How can an antibody cover an oily patch that has charged side chains in and around it? That is the problem posed by this TumE family protein, from a toxin-antitoxin system of Pseudomonadota, whose strands and helices present hydrophobic residues alongside arginine and glutamate. All structures and binding outcomes here are computed predictions, and none comes from an assay.

Target sequence: MSNATKIFQRRIEFPEGCVLEGIVWLLPTQPVFGSQHLYKYRLYYGCEGRRDIGYDNERGKGDHRHYGERQEPYTFVTPEQLLEDFFTDVTALRTGGKS

Starting antibody Fv, numbered sequentially along each chain: VH: QVQLVQSGAEVKKPGASVKVSCKASGYTFTSYSVNWMRQAPGQGLEWMGWINPDDGSTTYADKFQGRVTFTLDTSISTAYMELSRLRSDDTAVYYCARNFRSTDYRRSWLGIWGQGTLVTVSS VL: DVVMTQSPLSLPVTLGQPASISCRSSQSLTDPFGVSDLHWYLQKPGQSPQLLIYLALFRFSGVPDRFSGSGSGTDFTLKISRVEAEDVGVYYCMQDSDDPYTFGQGTKLEIK

Predicted starting complex, target first:
């Protein structure tokens, strides 16, 4: 994607070896295939090499999220809501235990 | 085990300098920032700044700008804090601490602390 | 500089009773993820500070589950559900959202 602009990027490494990482791009003119908006994103939370939570809209799958091996459609509203939804999931795992 | 071990207590005269060492072990030294704090007797904690061992970049709190210097010896995984033109109100315990974030050295929850180094400045 | 204001500054507590410490910042510490760059430390008598809670919410390794953190934006709280003798010391909140990093004044917890 030429001319995509990163509008958000953060990486957090937790003491027990879990990682939270997120990147959101604003696309210049065309949505990612399967999405109805101009944002591309990849949000990840995982421990010991396993993805526990993921949000992404990569190639041909549209907006979706992962809980371990399971995935489901995600209703995108705004980048702010996306980030909040993701961190709410991460917080729930971390305060209710690790998986 | 991740550890930060600091040099021993020092007694200095006003106008002198002091150099406190902070030796790291149990992790990749160049991957995490080292922060320096101090605590005067009976007082709260005060942040002095940080140094990034990867590129040597530093930030000093304005209060210490011009008097404090952070340096490194990466061959022995050691950070140093030097404070010059000492005054009696520089009497404090000085701490080094490391964050747990390897790629965002500007931010830290300080999960690993050295044991502290008492520096006493008196005539 | 971000000003961190703790309340109360002195906290006498009866063993086994709950305790609550407030920390307010002069500006929001919360990023677009909803992550708050606010941390809690305990300094026991004669010791280095030790991390209790990081990012406002998460207990550091080895910290008992009677400690919890909450809050966002400019208002944060540390709670101890049942105070034990080993909890005596000075509690500090700290922000690393903006340079310089700043601490609250400290809250001295004592058993009465």
């Amino acid at each position: 994607m030429s001319n995509a602009t990163k509008i958000f990027q953060r990486r957090i490494e937790f003491p027990e070896g879990c990682v939270l990482e997120g990147i959101v791009w604003l696309l210049p003119t065309q949505p990612v295939f399967g999405s109805q908006h101009l944002y591309k994103y990849r949000l990840y939370y995982g421990c010991e090499g396993r993805r526990d939570i993921g949000y992404d809209n990569e190639r041909g799958k549209g907006d979706h999220r992962h809980y371990g091996e399971r995935q489901e459609p995600y209703t995108f509203v705004t980048p702010e809501q996306l980030l909040e939804d993701f961190f709410t999931d991460v917080t729930a795992l971390r305060t209710g235990g690790k998986s | 085990q991740v550890q930060l071990v600091q040099s021993g207590a020092e007694v200095k005269k006003p106008g002198a300098s002091v150099k406190v060492s902070c030796k790291a072990s149990g992790y990749t030294f160049t991957s995490y920032s080292v922060n320096w704090m101090r605590q005067a007797p009976g007082q709260g904690l005060e942040w002095m700044g940080w140094i990034n061992p990867d590129d040597g970049s530093t930030t000093y709190a304005d209060k210490f700008q011009g008097r404090v210097t952070f340096t490194l010896d990466t061959s022995i995984s050691t950070a140093y804090m030097e404070l010059s033109r000492l005054r009696s109100d520089d009497t404090a315990v000085y701490y080094c601490a490391r964050n747990f974030r390897s790629t965002d050295y500007r931010r830290s929850w300080l999960g690993i602390w050295g044991q502290g180094t008492l520096v006493t400045v008196s005539s | 500089d971000v000003v961190m204001t703790q309340s109360p500054l002195s906290l006498p507590v009866t063993l086994g009773q709950p305790a609550s410490i407030s920390c307010r910042s002069s500006q929001s510490l919360t990023d677009p993820f909803g992550v708050s760059d606010l941390h809690w430390y305990l300094q026991k008598p004669g010791q280095s500070p030790q991390l209790l809670i990081y990012l406002a919410l998460f207990r550091f390794s080895g910290v008992p589950d009677r400690f919890s953190g909450s809050g966002s934006g400019t208002d944060f709280t540390l709670k101890i559900s049942r105070v034990e003798a080993e909890d005596v010391g000075v509690y500090y909140c700290m922000q690393d959202s903006d340079d310089p990093y700043t601490f609250g004044q400290g809250t001295k917890l004592e058993i009465k």

Each step is compared with the parent sequence, meaning the best design so far.

What follows from heavy-chain T to S at position 103 together with light-chain F to M at position 33? The pair comes out far ahead in the prediction and becomes the parent sequence. In CDR-H3, S103 gives up the threonine's contact with target R11. In CDR-L1, M33 keeps the phenylalanine's contacts with target F8, L20, L83 and F86, loses R10, G22 and L43, and gains F87, while light-chain V35 now reaches target R10. Flexible methionine may fit this hydrophobic pocket better than a rigid ring, but neither replacement can be credited alone.

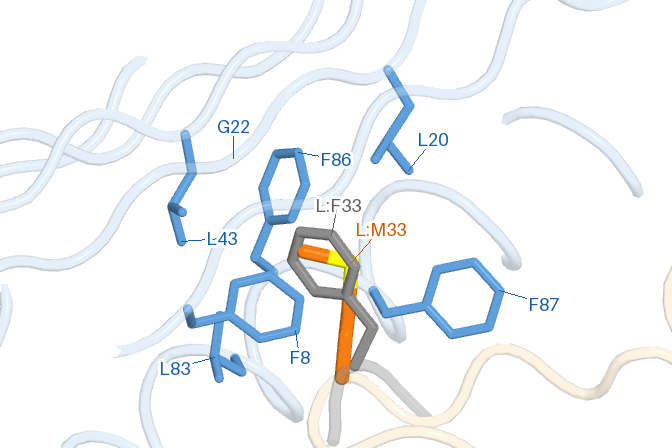
Light-chain F to M at position 33, old side chain gray and new orange, with target residues including F8, L20, L83, F86 and F87 in blue. Each close-up shows one of several predicted models, with close polar atoms joined by dashes; some don't hold up in repeat predictions, and the text doesn't count them.

How does the heavy chain take F to Y at position 100 with D to Y at position 104? The prediction is level, so the parent sequence stays. Either ring at 100 rests on target P15, and Y104 only grazes target Q9, where the aspartate had no lasting partner.

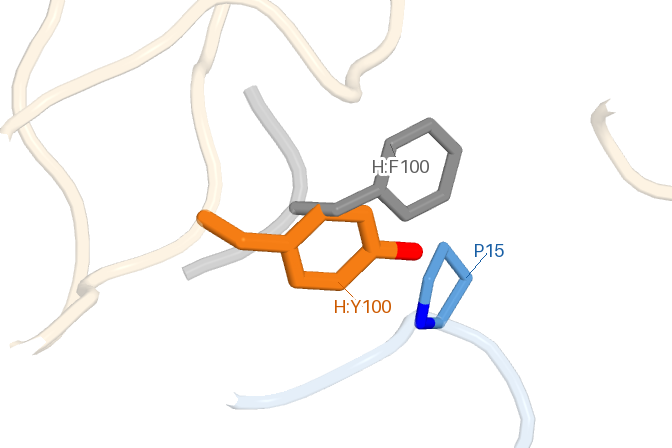
Heavy-chain F to Y at position 100, beside target P15.

Does heavy-chain R to K at position 106 matter? It comes out even in the prediction and is not kept. Neither of these positive side chains holds a contact with the target from this part of CDR-H3.

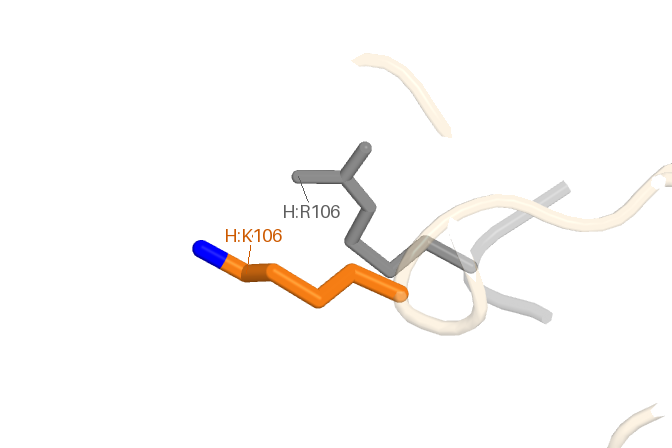
Heavy-chain R to K at position 106, with no target residue near enough to draw.

What about heavy-chain R to K at position 101? The predicted result is about the same, and the parent sequence stands. Lysine preserves the charge and, like arginine, only brushes target E13.

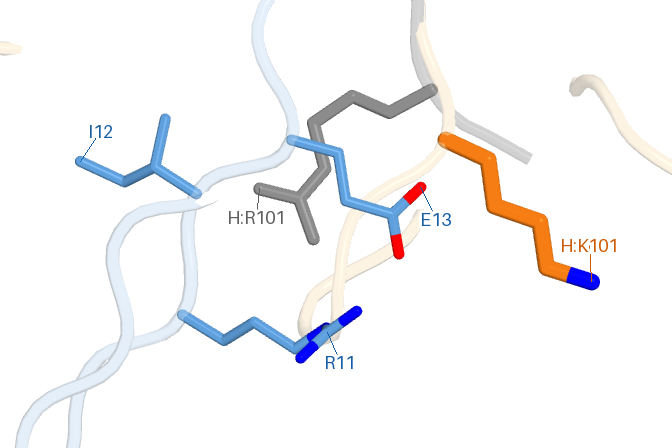
Heavy-chain R to K at position 101, near target R11, I12 and E13.

What if heavy-chain R to K at position 101 is joined by D to G at position 104? This pair draws level in the prediction and is set aside. K101 again skims target E13, and neither residue at 104 engages the target, so that acidic group appears dispensable.

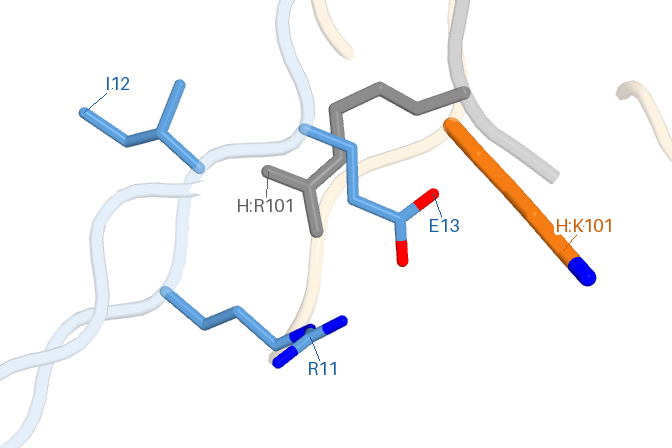
Heavy-chain R to K at position 101 in the paired variant, with target R11, I12 and E13.

Where do heavy-chain W to Y at position 109 and light-chain F to M at position 60 lead? They leave the prediction about even and are not carried forward. W109 lies against target E13 and P15, whereas Y109 keeps P15 and hydrogen-bonds to the E13 backbone. In CDR-L2, M60 covers target P15 as the phenylalanine does, suggesting that either nonpolar side chain can serve.

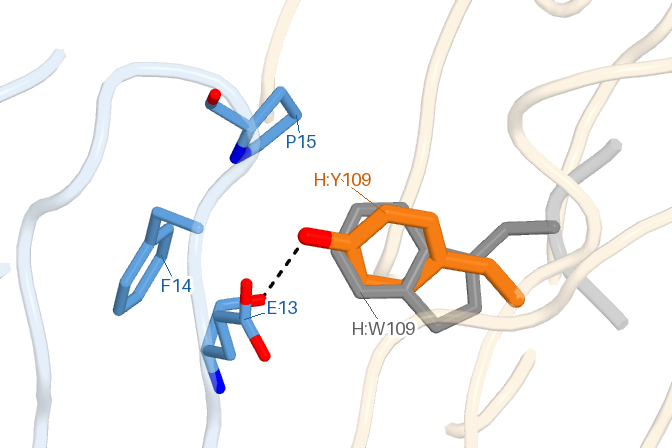
Heavy-chain W to Y at position 109, alongside target E13, F14 and P15.

What does heavy-chain R to P at position 101 do? It roughly ties with the parent sequence in the prediction and is dropped. Proline sits against target E13 more fully than arginine, but neither that closer fit nor the lost charge has a clear net effect.

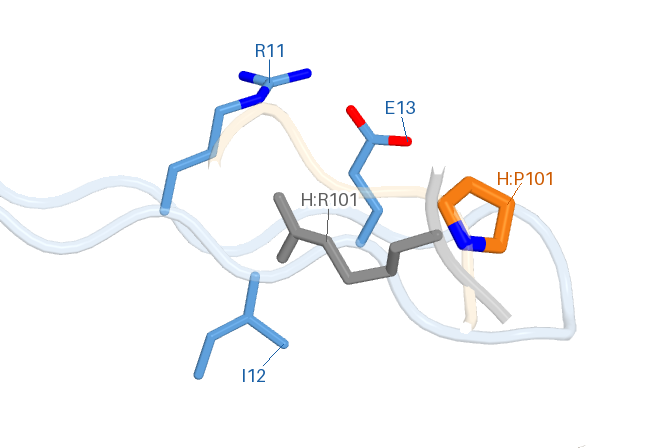
Heavy-chain R to P at position 101, next to target R11, I12 and E13.

How does the light chain respond to G to P at position 34 and D to P at position 37? The variant comes out far behind in the prediction and is discarded. In the parent sequence, G34 lightly touches target F87 and D37 forms a salt bridge with target R10; the variant cannot be placed reliably. Losing the carboxylate could be responsible, as could either proline distorting CDR-L1.

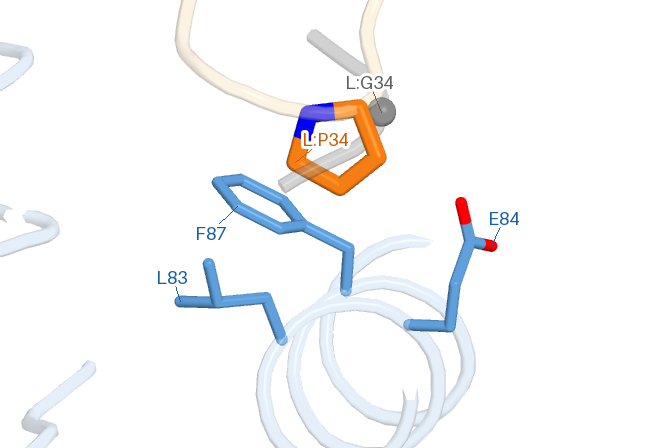
Light-chain G to P at position 34, with target L83, E84 and F87.

What comes of light-chain M to L at position 33? Leucine comes out behind in the prediction, so methionine stays. Both touch target F8, L20, L83, F86 and F87, and the contacts alone do not explain the gap. The unbranched methionine may simply follow the pocket's shape more closely.

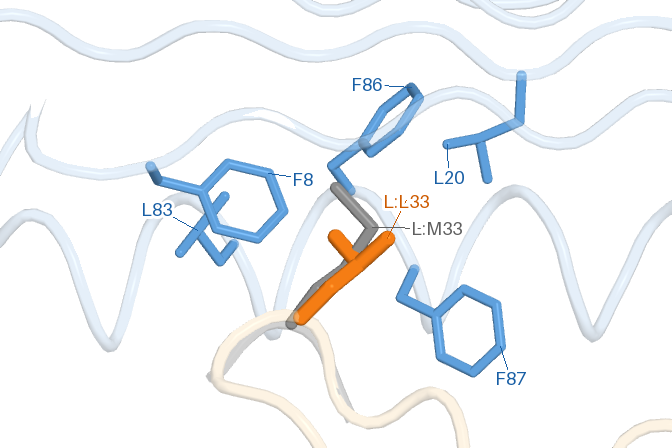
Light-chain M to L at position 33, among target F8, L20, L83, F86 and F87.

How does heavy-chain R to Y at position 101 fare? The prediction is essentially unchanged, as is the parent sequence. Like proline, tyrosine turns a glancing contact with target E13 into packing, which seems to earn little against this charged residue.

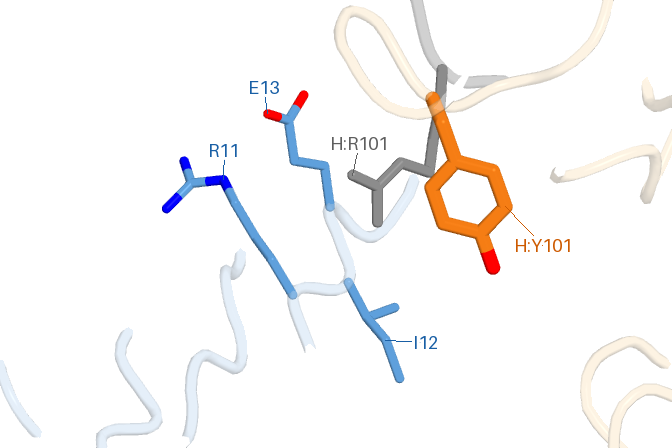
Heavy-chain R to Y at position 101, beside target R11, I12 and E13.

What happens with heavy-chain S to R at position 103 and R to D at position 107? Together they come out level in the prediction, and neither is kept. Position 103 has no stable partner either way. R107 puts a positive charge near target R10, and D107 converts that into a salt bridge. The contacts leave the lack of gain unexplained, though the cost of stripping water from the charges may offset their attraction.

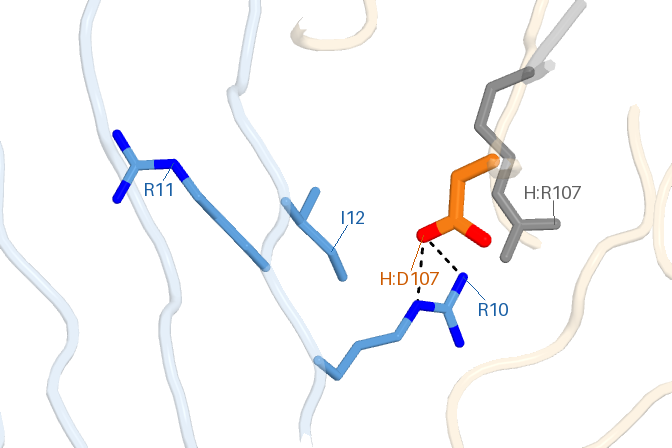
Heavy-chain R to D at position 107, near target R10, R11 and I12.

What is the effect of light-chain V to K at position 35? This replacement falls far behind in the prediction and is rejected. Valine nestles against target R10, I12 and F87, while the lysine variant has no dependable modelled position. A long, positive side chain probably suits neither the hydrophobic neighbors nor the arginine.

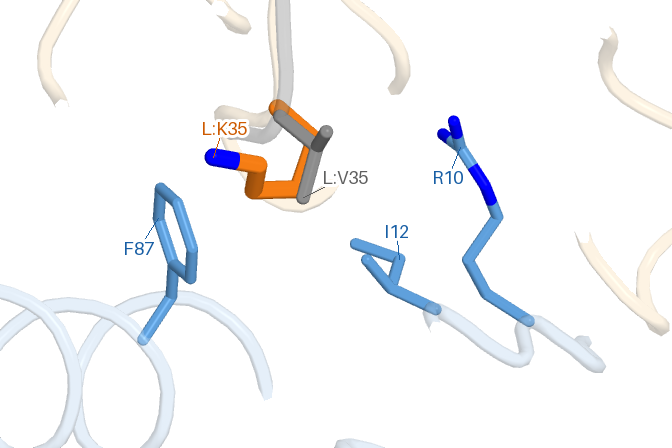
Light-chain V to K at position 35, overlaid on the parent's pose with target R10, I12 and F87.

What does heavy-chain W to Y at position 109 do alone? It comes out even in the prediction, and tryptophan remains. Packing on target E13 and P15 gives way to a hydrogen bond with the E13 backbone, and heavy-chain R101 gains a backbone hydrogen bond to that same residue. The gains and losses may cancel.

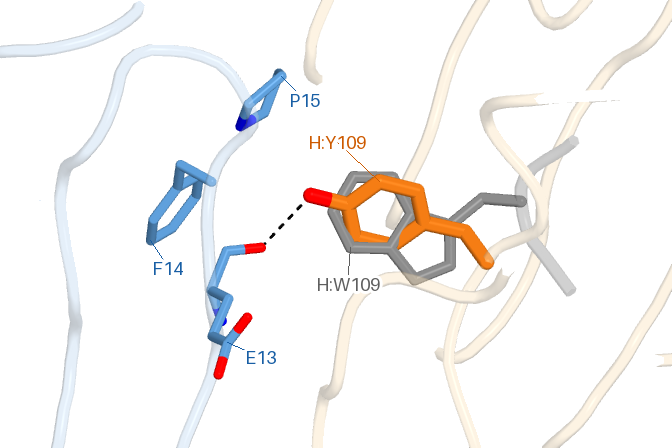
Heavy-chain W to Y at position 109 alone, with target E13, F14 and P15.

Does heavy-chain R to K at position 107 shift the balance? The two designs are about level in the prediction, so the parent sequence holds. Lysine avoids arginine's close approach to target R10 and finds no new partner, which suggests that the repulsion costs little.

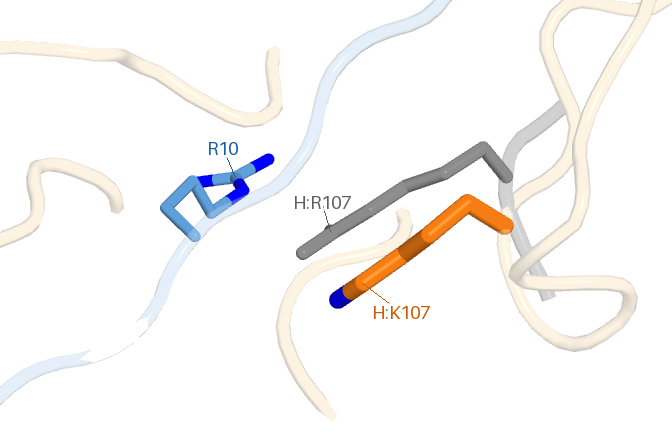
Heavy-chain R to K at position 107, with target R10.

What results from light-chain D to L at position 37 with L to N at position 57? The prediction puts this pair far behind, and it goes no further. In the parent sequence, D37 pairs with target R10 and L57 of CDR-L2 leans on target F87; no trustworthy complex emerges for the variant. Each replacement plausibly mismatches its partner, one nonpolar beside a charge and the other polar beside a ring, but their effects cannot be separated.

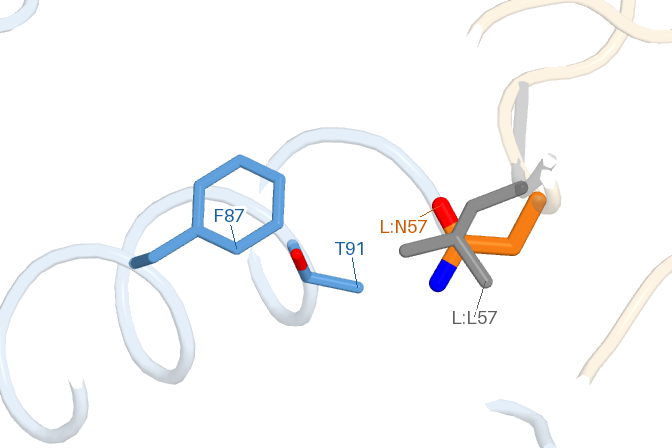
Light-chain L to N at position 57, overlaid on the parent's pose with target F87 and T91.

How about heavy-chain F to L at position 100 with light-chain D to N at position 31? They come out far behind in the prediction and are abandoned. F100 had covered target P15 and D31 had formed a salt bridge with target R10, but the variant's placement is uncertain. Asparagine has aspartate's shape without its charge, so the lost pairing is a likely cause, although the missing ring may also matter.

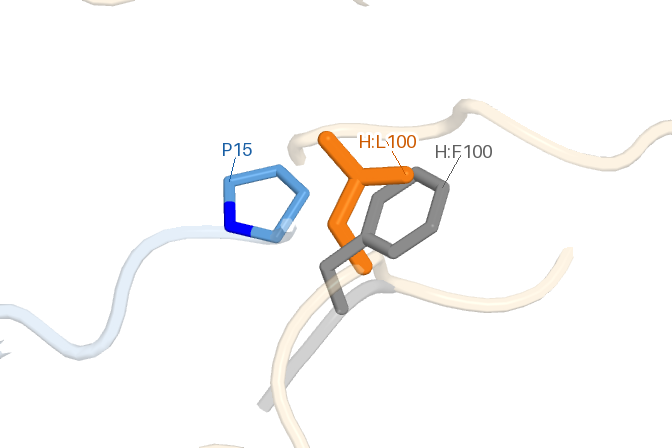
Heavy-chain F to L at position 100, overlaid on the parent's pose with target P15.

What follows from heavy-chain S to G at position 108? Glycine comes out ahead in the prediction and enters the parent sequence. Neither residue holds a target contact, but others in CDR-H3 gain them. Heavy-chain R101 adds a salt bridge and a backbone-to-backbone hydrogen bond with target E13, and heavy-chain S102 adds a backbone hydrogen bond to target R10. Glycine's freedom may let the loop settle along the target strand.

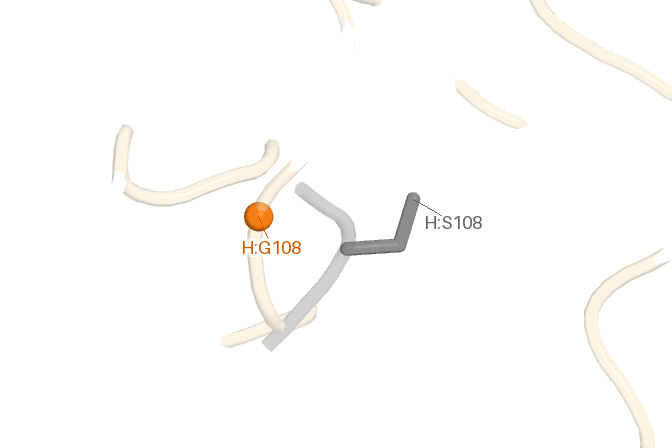
Heavy-chain S to G at position 108, with the old binder overlaid on the new pose and no target residue near enough to draw.

The best design therefore carries heavy-chain S103 and G108 and light-chain M33. It comes out far ahead of the start in the prediction, with a confidently modelled interface.

Final sequence: VH: QVQLVQSGAEVKKPGASVKVSCKASGYTFTSYSVNWMRQAPGQGLEWMGWINPDDGSTTYADKFQGRVTFTLDTSISTAYMELSRLRSDDTAVYYCARNFRSSDYRRGWLGIWGQGTLVTVSS VL: DVVMTQSPLSLPVTLGQPASISCRSSQSLTDPMGVSDLHWYLQKPGQSPQLLIYLALFRFSGVPDRFSGSGSGTDFTLKISRVEAEDVGVYYCMQDSDDPYTFGQGTKLEIK

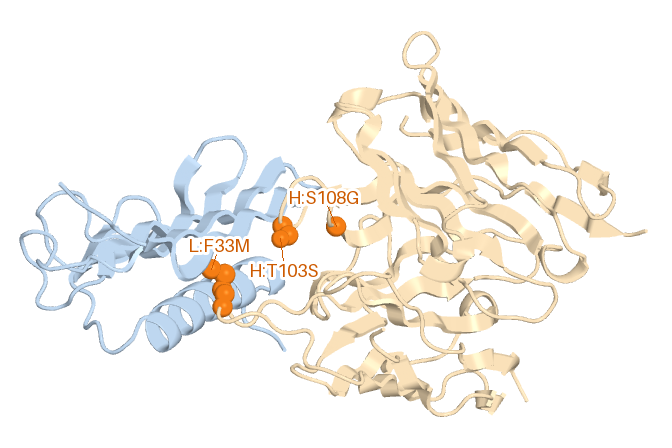
The whole final complex, target pale blue and binder pale orange, with side chains that differ from the start as orange spheres.

The predictions favor a light chain that covers the hydrophobic patch while pairing with its arginine. That means methionine over leucine at 33, a small nonpolar V35 against target I12 and F87, and acidic D31 and D37 at target R10. Light-chain Y54 and F58, never varied, add aromatic contact with target F14 and also reach R94. From the heavy chain, the predictions favor aromatic residues at 100 and 109 near target P15, and glycine at 108, with positions 101 to 103 making backbone hydrogen bonds along the target strand from R10 to E13.

The side chains tried at heavy-chain 101, 104, 106 and 107 offer little predicted gain, though all were tested before G108 was present. The predictions argue against lysine at light-chain 35 and, on the evidence of paired replacements only, against adding prolines to CDR-L1 or removing either aspartate that meets target R10.